# Antibody Fv design against a YecA family protein

The target was a YecA family protein from Pseudomonadota, possibly a single domain of it.

Target sequence: MFDDANGPKLIYSKYGGPIEEDGITVEVRIYRLETSNEWTLEVVDDTGTSTVWEGTFSSDREAFIEFKLTVEEEGMVTFLNDPLDSEVAPVVRH

Starting Fv: VH: QVQLQQSAAELARPGASVKMSCKASGYSLRKNAPHWIKQRPGQGLEWIGYIKLYDGKTEYNQKFRDKTTLTADKSSSTAYMQLSSLTSEDSAVYYCARLFSKGHTNSYWGQGTLVTVSA VL: QAVVTQESALTTSPGETVTLTCRSSTGAITYDHYLNWVQEKPDHLFTGLIGGTSNRYPGVPARFSGSLIGDKAALTITGAQTEDEAIYFCALRYNSGVVFGGGTKLTVL

In silico complex, binder last:
Amino acid sequence: MFDDANGPKLIYSKYGGPIEEDGITVEVRIYRLETSNEWTLEVVDDTGTSTVWEGTFSSDREAFIEFKLTVEEEGMVTFLNDPLDSEVAPVVRH
Amino acid sequence: QVQLQQSAAELARPGASVKMSCKASGYSLRKNAPHWIKQRPGQGLEWIGYIKLYDGKTEYNQKFRDKTTLTADKSSSTAYMQLSSLTSEDSAVYYCARLFSKGHTNSYWGQGTLVTVSA
Amino acid sequence: QAVVTQESALTTSPGETVTLTCRSSTGAITYDHYLNWVQEKPDHLFTGLIGGTSNRYPGVPARFSGSLIGDKAALTITGAQTEDEAIYFCALRYNSGVVFGGGTKLTVL
Repeated sequence: MFDDANGPKLIYSKYGGPIEEDGITVEVRIYRLETSNEWTLEVVDDTGTSTVWEGTFSSDREAFIEFKLTVEEEGMVTFLNDPLDSEVAPVVRH
Repeated sequence: QVQLQQSAAELARPGASVKMSCKASGYSLRKNAPHWIKQRPGQGLEWIGYIKLYDGKTEYNQKFRDKTTLTADKSSSTAYMQLSSLTSEDSAVYYCARLFSKGHTNSYWGQGTLVTVSA
Repeated sequence: QAVVTQESALTTSPGETVTLTCRSSTGAITYDHYLNWVQEKPDHLFTGLIGGTSNRYPGVPARFSGSLIGDKAALTITGAQTEDEAIYFCALRYNSGVVFGGGTKLTVL
């Protein structure tokens, strides 16, 4: 974790981390600004393709449940880069 | 922007079958997992089931398991629902919807397909 | 089989705060139920409002908020507007599938 004296610090949830399912490994990132109670859910595949939920979550557990539901309904493949679907990548800041 | 476009209204006799479609458009080809929902006049919503477009796996409400068959065509981004052995209880508007979407998209509902079963 | 219960009707006025509730027959509503709130306007126009208990879908006005209160889920409209007159459904995901509440008809003056 980096700490930039010129920017706000991020707090990462313990619910995040590397997760492998269906032969696919992703990095689940659940984080909030130090000054905020709202959590962001981001999932990054092994090529660096990022999927970021546009909404926020009131708890880190709620964000993790959303990840699990997404995998249940769409499969881990939903996080992989597909040229036909590439327009859905949201902005990520660290 | 995801849209769900449903097929036209159906008029059918008791005992027949109807098959309706739900076509996804936009950028969610492999990510679309439409749920099917029934609404009878003056009644609430009943969940029928859903199908995952990427692998064709389904889940059904036990009440509808013998009534409905969900299928999908990934190449056309279209889900289908067949209702069999129709009775007057099957007269309703049927929706396809994204109820539990991955977080970059809205919850989207199709416009509904009216099924009228008339003796 | 779970039953999801909502108020059948509520009346409010423009500018007022109103809270709609959603209750599960199986016990307390938790985040594992992945609560959804859906608005139905005339001519079968359905719009998702809230997912995952409190997460507003994109484009949904900030006056809509979702929460858990005691054993129930709640949809709160802070500063109701006449355009908010609609039927509101909650949906809960159980292991056996999704169950909708009966819907709350909200009348705004």

The site centred on an acidic helical stretch of the target, where E62, E66, E72, E73 and E74 lay among the nonpolar I65 and L69. Loops around G55 and D82 flanked it.

All structures and outcomes here were computed, and none was tested experimentally. Each design was made from and compared with the reference, the best design up to that point. Numbering is sequential along each chain; antibody residues are marked VH or VL, and unmarked residues belong to the target.

## 1. VH R30S/VL D32N/VL Y34W

This combination was predicted to be strongly deleterious. In the starting Fv, VH R30 formed a salt bridge with D82 and hydrogen bonds to the V77 and L80 backbone, VL D32 paired with R61, and VL Y34 rested against L69. The mutant could not be placed reliably on the target. Removing both charge pairs may have contributed, but the three effects could not be separated. The starting Fv remained the reference.

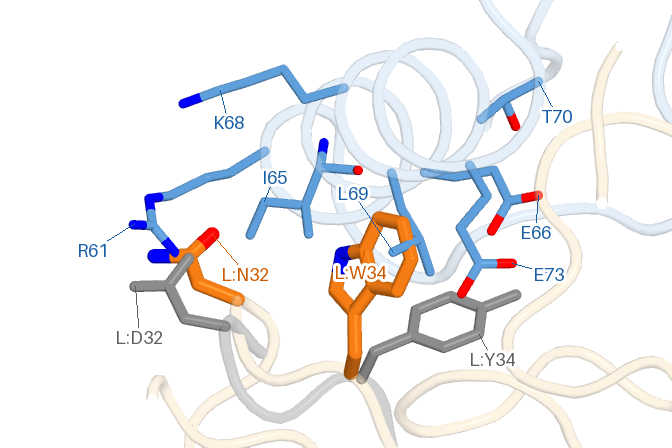
VL Y34W and VL D32N, overlaid on the earlier pose near target R61, I65 and L69, with old side chains gray, new ones orange and target residues blue. The close-ups each come from a single predicted structure, whose polar contacts are dashed; the description keeps to bonds found in a majority of the models.

## 2. VL V98W

With VL V98W, the Fv was predicted to bind more tightly. The valine in CDR-L3 had made no consistent contact, and the larger indole only grazed E73. Meanwhile, VH Y54 replaced VH K52 in hydrogen bonding to the E72 backbone, and an unfavourable approach of VH E59 to E72 disappeared. The benefit may therefore have been indirect. This design became the reference.

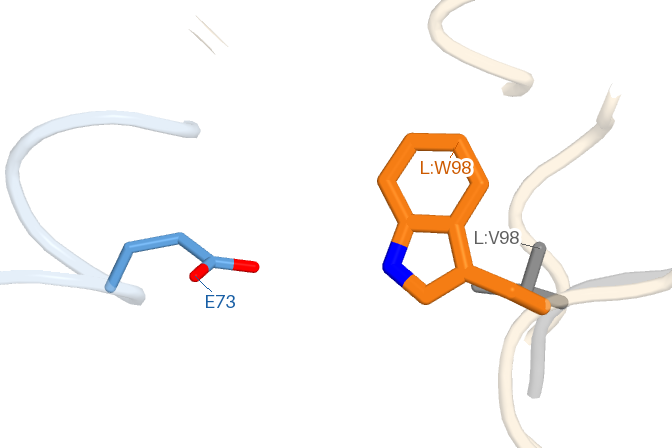
VL V98W beside target E73.

## 3. VH F100L

VH F100L was predicted to be strongly beneficial. The CDR-H3 phenylalanine had lain against L69, T70 and E73; leucine kept these contacts and added E74. VH A33 also reached E73, and VL N55 gained hydrogen bonds with G55 and E62. A smaller, more flexible hydrophobe plausibly let the Fv settle better against the helix. The leucine was carried forward.

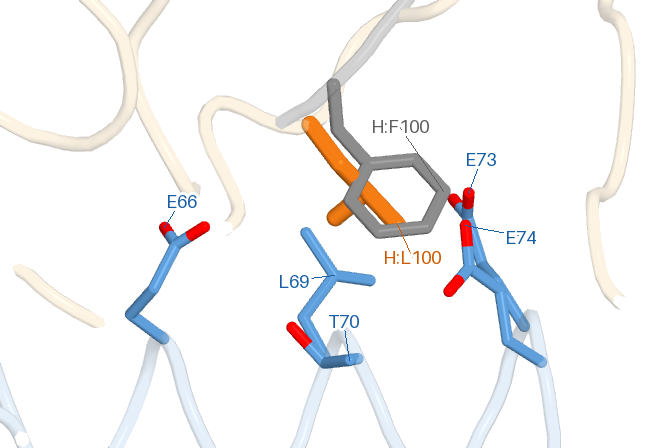
VH F100L with target L69, T70, E73 and E74.

## 4. VH K52R

The Fv carrying VH K52R was predicted to bind more weakly. Lysine at this CDR-H2 position had only brushed E72 and E73. Arginine hydrogen bonded to the E72 backbone and lay against E73 and E74, while the VL N55 backbone lost its bond to E62. The added local contacts did not explain the decline. The reference kept lysine.

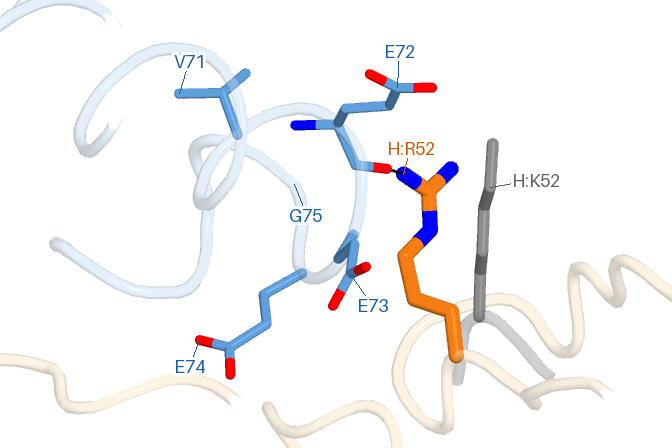
VH K52R near target E72, E73 and E74.

## 5. VH R30I/N32H/T105R

Together, these mutations were predicted to be beneficial. In CDR-H1, VH I30 gave up the arginine's salt bridges with D82 and D85, while VH H32, like the asparagine, made only marginal contact. In CDR-H3, VH T105 had lacked a stable partner, but VH R105 paired with E74, hydrogen bonded to T78 and lay against E87. VH R98 switched its salt bridge from E74 to E87, and VH K52 gained one with E72.

A long cationic side chain plausibly suited this acidic patch, though no mutation was tested alone. All three entered the reference.

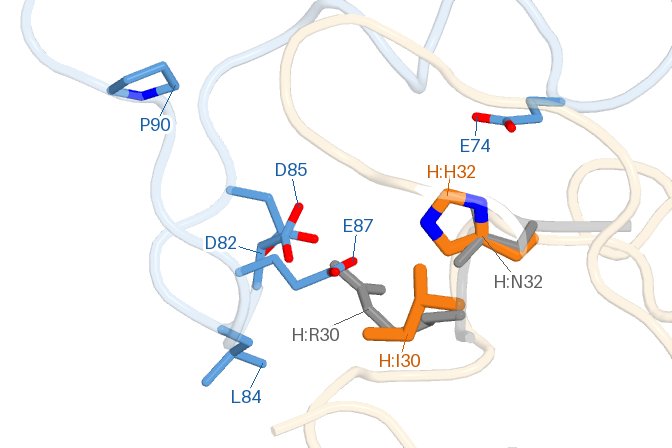
VH R30I and VH N32H with target E74, D82, D85 and E87.

## 6. VH K52R/VH L53A/VL Y34I

This design was predicted to be deleterious. VH R52 traded the lysine's salt bridge with E72 for bonds to the V71 and E72 backbone, and VH Y54 lost its contacts with E72, E73 and E74. VH position 53 had no regular partner before or after. VL I34 still met I65 and L69 but lacked the tyrosine's hydrogen bond to E66. The result agreed with design 4, although the other mutations could have contributed. None was retained.

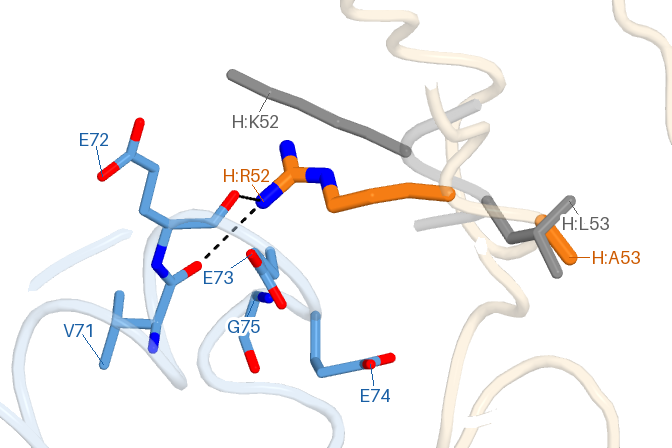
VH K52R and VH L53A near target V71, E72, E73 and E74.

## 7. VH R105T/VL H33R/VL G52E

Much weaker binding was predicted for this set. Threonine at VH 105 kept contact with E87 but lost the bonds to E74 and T78. VL R33 lost the histidine's light touch on I65. VL E52 introduced a carboxylate where glycine had skirted E62 and E66, and ended up grazing W53 and G55 as the pose shifted. Both the lost salt bridge and charge repulsion were plausible causes. The reference stood.

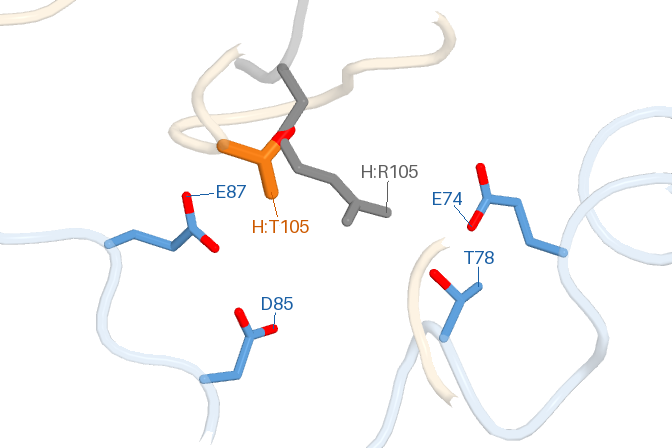
VH R105T with target E74, T78 and E87.

## 8. VH K102P

On its own, VH K102P was predicted to be strongly deleterious. The CDR-H3 lysine had stretched along T51, W53 and T70 and hydrogen bonded to both the side chain and backbone of T78. Proline retained only W53 and T70, and the pose moved. Its short ring could not donate those bonds and may also have constrained the loop. Lysine was kept.

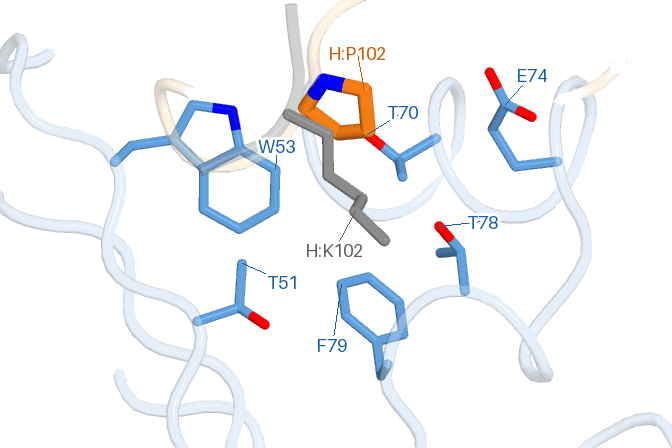
VH K102P among target T51, W53, T70 and T78.

## 9. VH H104Q

The Fv with VH H104Q was predicted to bind much more weakly. The CDR-H3 histidine had hydrogen bonded to the V88 backbone while resting on V88 and P90. Glutamine left this loop and merely skimmed V52 and E54, and neighbouring VH R105 lost contact with E87. A flexible amide apparently could not replace a ring that both packed and bonded. The mutation was dropped.

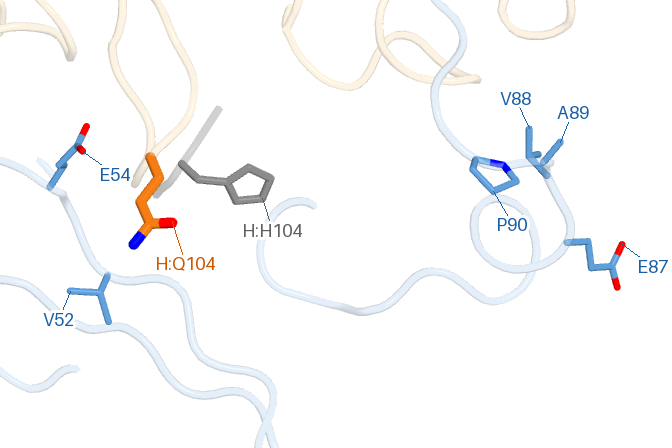
VH H104Q with target V52, E54, V88 and P90.

## 10. VH L100V

VH L100V was predicted to be highly deleterious. In the reference, leucine contacted L69 and E73, whereas valine reached only E73. The VL N55 backbone bond to E62 also disappeared. Taken with design 3, this suggested a size optimum, with phenylalanine too bulky and valine too short to reach L69. Leucine stayed.

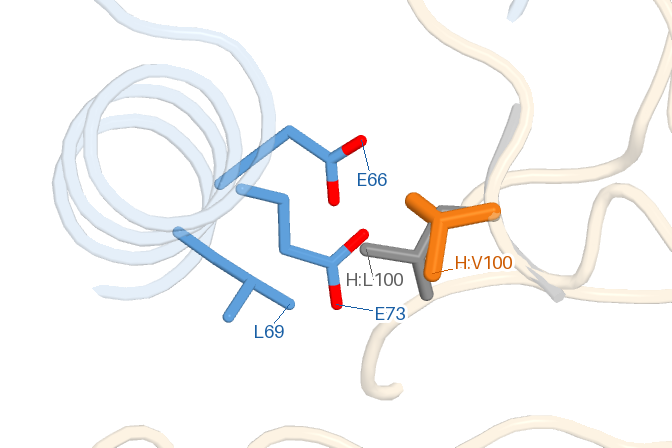
VH L100V beside target L69 and E73.

## 11. VH K102R

For VH K102R, the prediction was much weaker binding. Arginine preserved the charge but lost the lysine's packing and both bonds to T78, only brushing W53 and E66. The VH K52–E72 and VH R105–E74 salt bridges went too. Alongside design 8, this implied a need for lysine's slender chain and compact amine, beyond positive charge alone. The reference was unchanged.

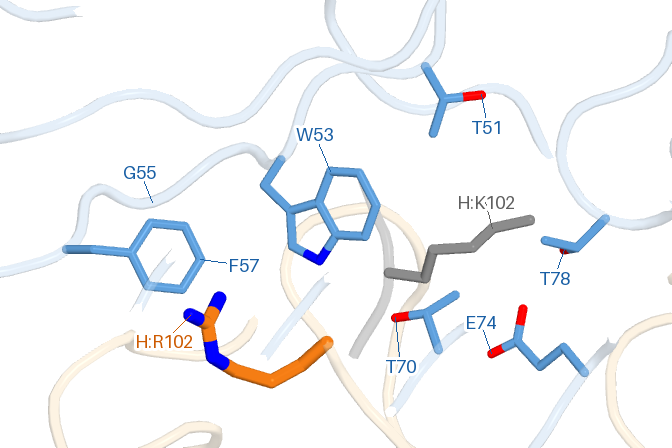
VH K102R with target T51, W53, T70 and T78.

## 12. VH I30Y/VL Y31H/VL G52R

These mutations were jointly predicted to be strongly deleterious. VH Y30 lay against V77, where isoleucine had grazed D82. VL H31 contacted E62 instead of the tyrosine's partners, S59 and R61. VL R52 added packing on F57 and a salt bridge with E66, but the VH salt bridges to E72 and E74 were lost. With design 7, this hinted that VL 52 had little room for a long side chain of either charge, though neither design isolated it. Nothing was carried forward.

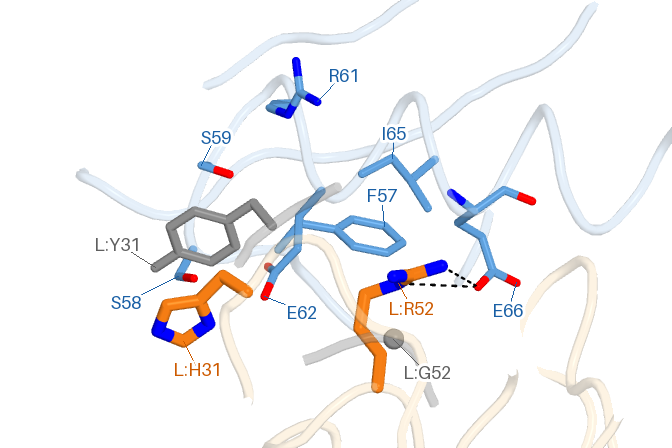
VL Y31H and VL G52R near target F57, S59, R61, E62 and E66.

## 13. VH H104F/VL Y31T/VL D32S

This triple mutant was predicted to bind far more weakly. VH F104 packed along the loop from E87 to P90 but could not make histidine's bond to V88. In CDR-L1, VL T31 moved from S59 and R61 to E62, and VL S32 lost the salt bridge with R61. The VL T53 and VL S54 backbones also lost their bonds to E62. Broader nonpolar contact apparently did not offset these polar losses, and the reference was retained.

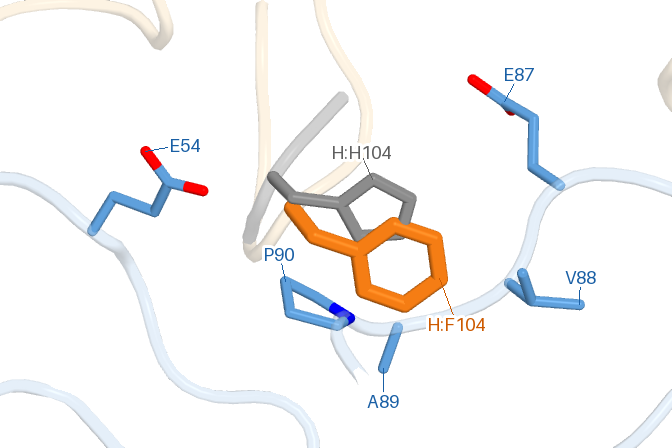
VH H104F with target E87, V88, A89 and P90.

## 14. VH H35N

VH H35N was predicted to have a large deleterious effect. The CDR-H1 histidine had hydrogen bonded to E73, while asparagine found no lasting partner. VH Y54 also lost its packing on E73, and VH K52 its salt bridge with E72. The shorter side chain probably could not reach the carboxylate. Histidine remained in the reference.

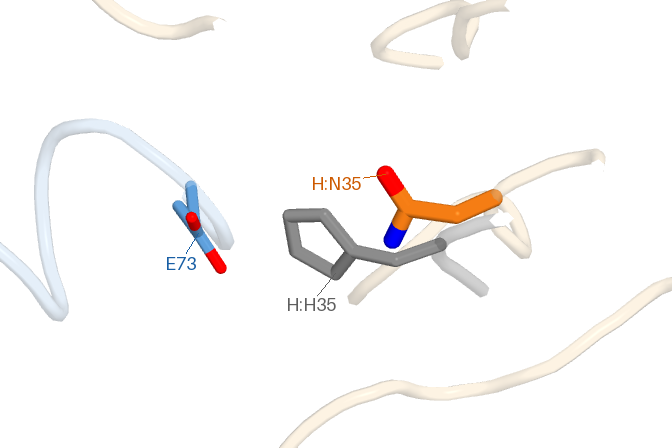
VH H35N beside target E73.

## 15. VH Y50F/VH L100K/VL S54G

This combination was predicted to be strongly deleterious. VH F50 lay against E73 as the tyrosine had. VH K100 kept L69 and gained a salt bridge with E66, but lost E73. VL G54 gave up the serine's hydrogen bonds with S58 and E62. Losing that CDR-L2 network, or placing a charge against L69, may have outweighed the new ion pair. These mutations were not adopted.

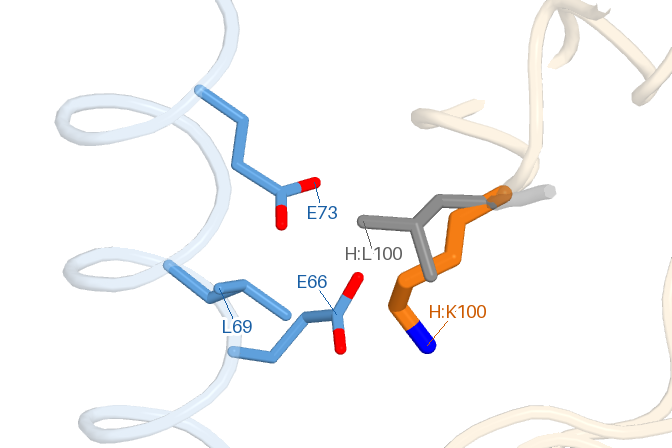
VH L100K with target E66, L69 and E73.

## What the predictions favoured

The best Fv was design 5, which carried VH R30I/N32H/F100L/T105R and VL V98W and was predicted to bind much more tightly than the starting Fv.

Final Fv: VH: QVQLQQSAAELARPGASVKMSCKASGYSLIKHAPHWIKQRPGQGLEWIGYIKLYDGKTEYNQKFRDKTTLTADKSSSTAYMQLSSLTSEDSAVYYCARLLSKGHRNSYWGQGTLVTVSA VL: QAVVTQESALTTSPGETVTLTCRSSTGAITYDHYLNWVQEKPDHLFTGLIGGTSNRYPGVPARFSGSLIGDKAALTITGAQTEDEAIYFCALRYNSGWVFGGGTKLTVL

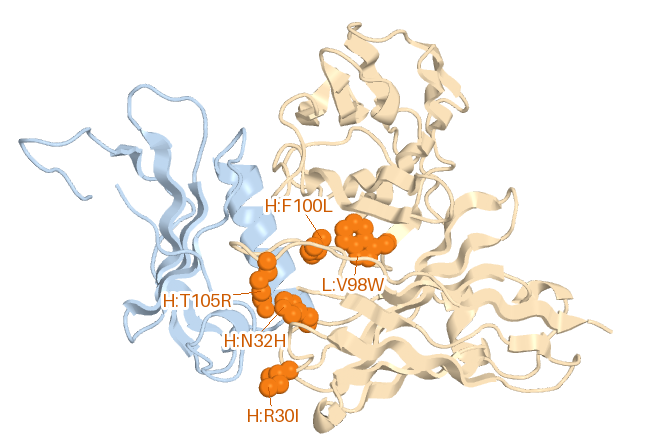
The whole final complex, with the target pale blue, the Fv pale orange and side chains differing from the start as orange spheres.

The predictions favoured a medium-sized hydrophobe against L69, supplied by VH L100, with VL W98 also meeting L69 in the final model. Single mutations supported three precisely fitted polar side chains: VH H35 for E73, VH K102 for W53 and T78, and VH H104 for the V88 backbone and P90.

Around this core, the preferred model matched E72, E74 and E87 with VH K52, VH R105 and VH R98. On the other side, VL D32 paired with R61, VL Y34 bonded to E66, and VL S54 bonded to S58 and E62. Of these positions, only VH 52 was changed alone.

The predictions argued against shortening VH 100 to valine, replacing either histidine with an amide, using proline at VH 102, or swapping lysine for arginine at VH 52 or VH 102. Less certainly, they disfavoured long side chains at VL 52. Even on this acidic surface, an added positive charge appeared useful only where the surrounding contacts could accommodate it.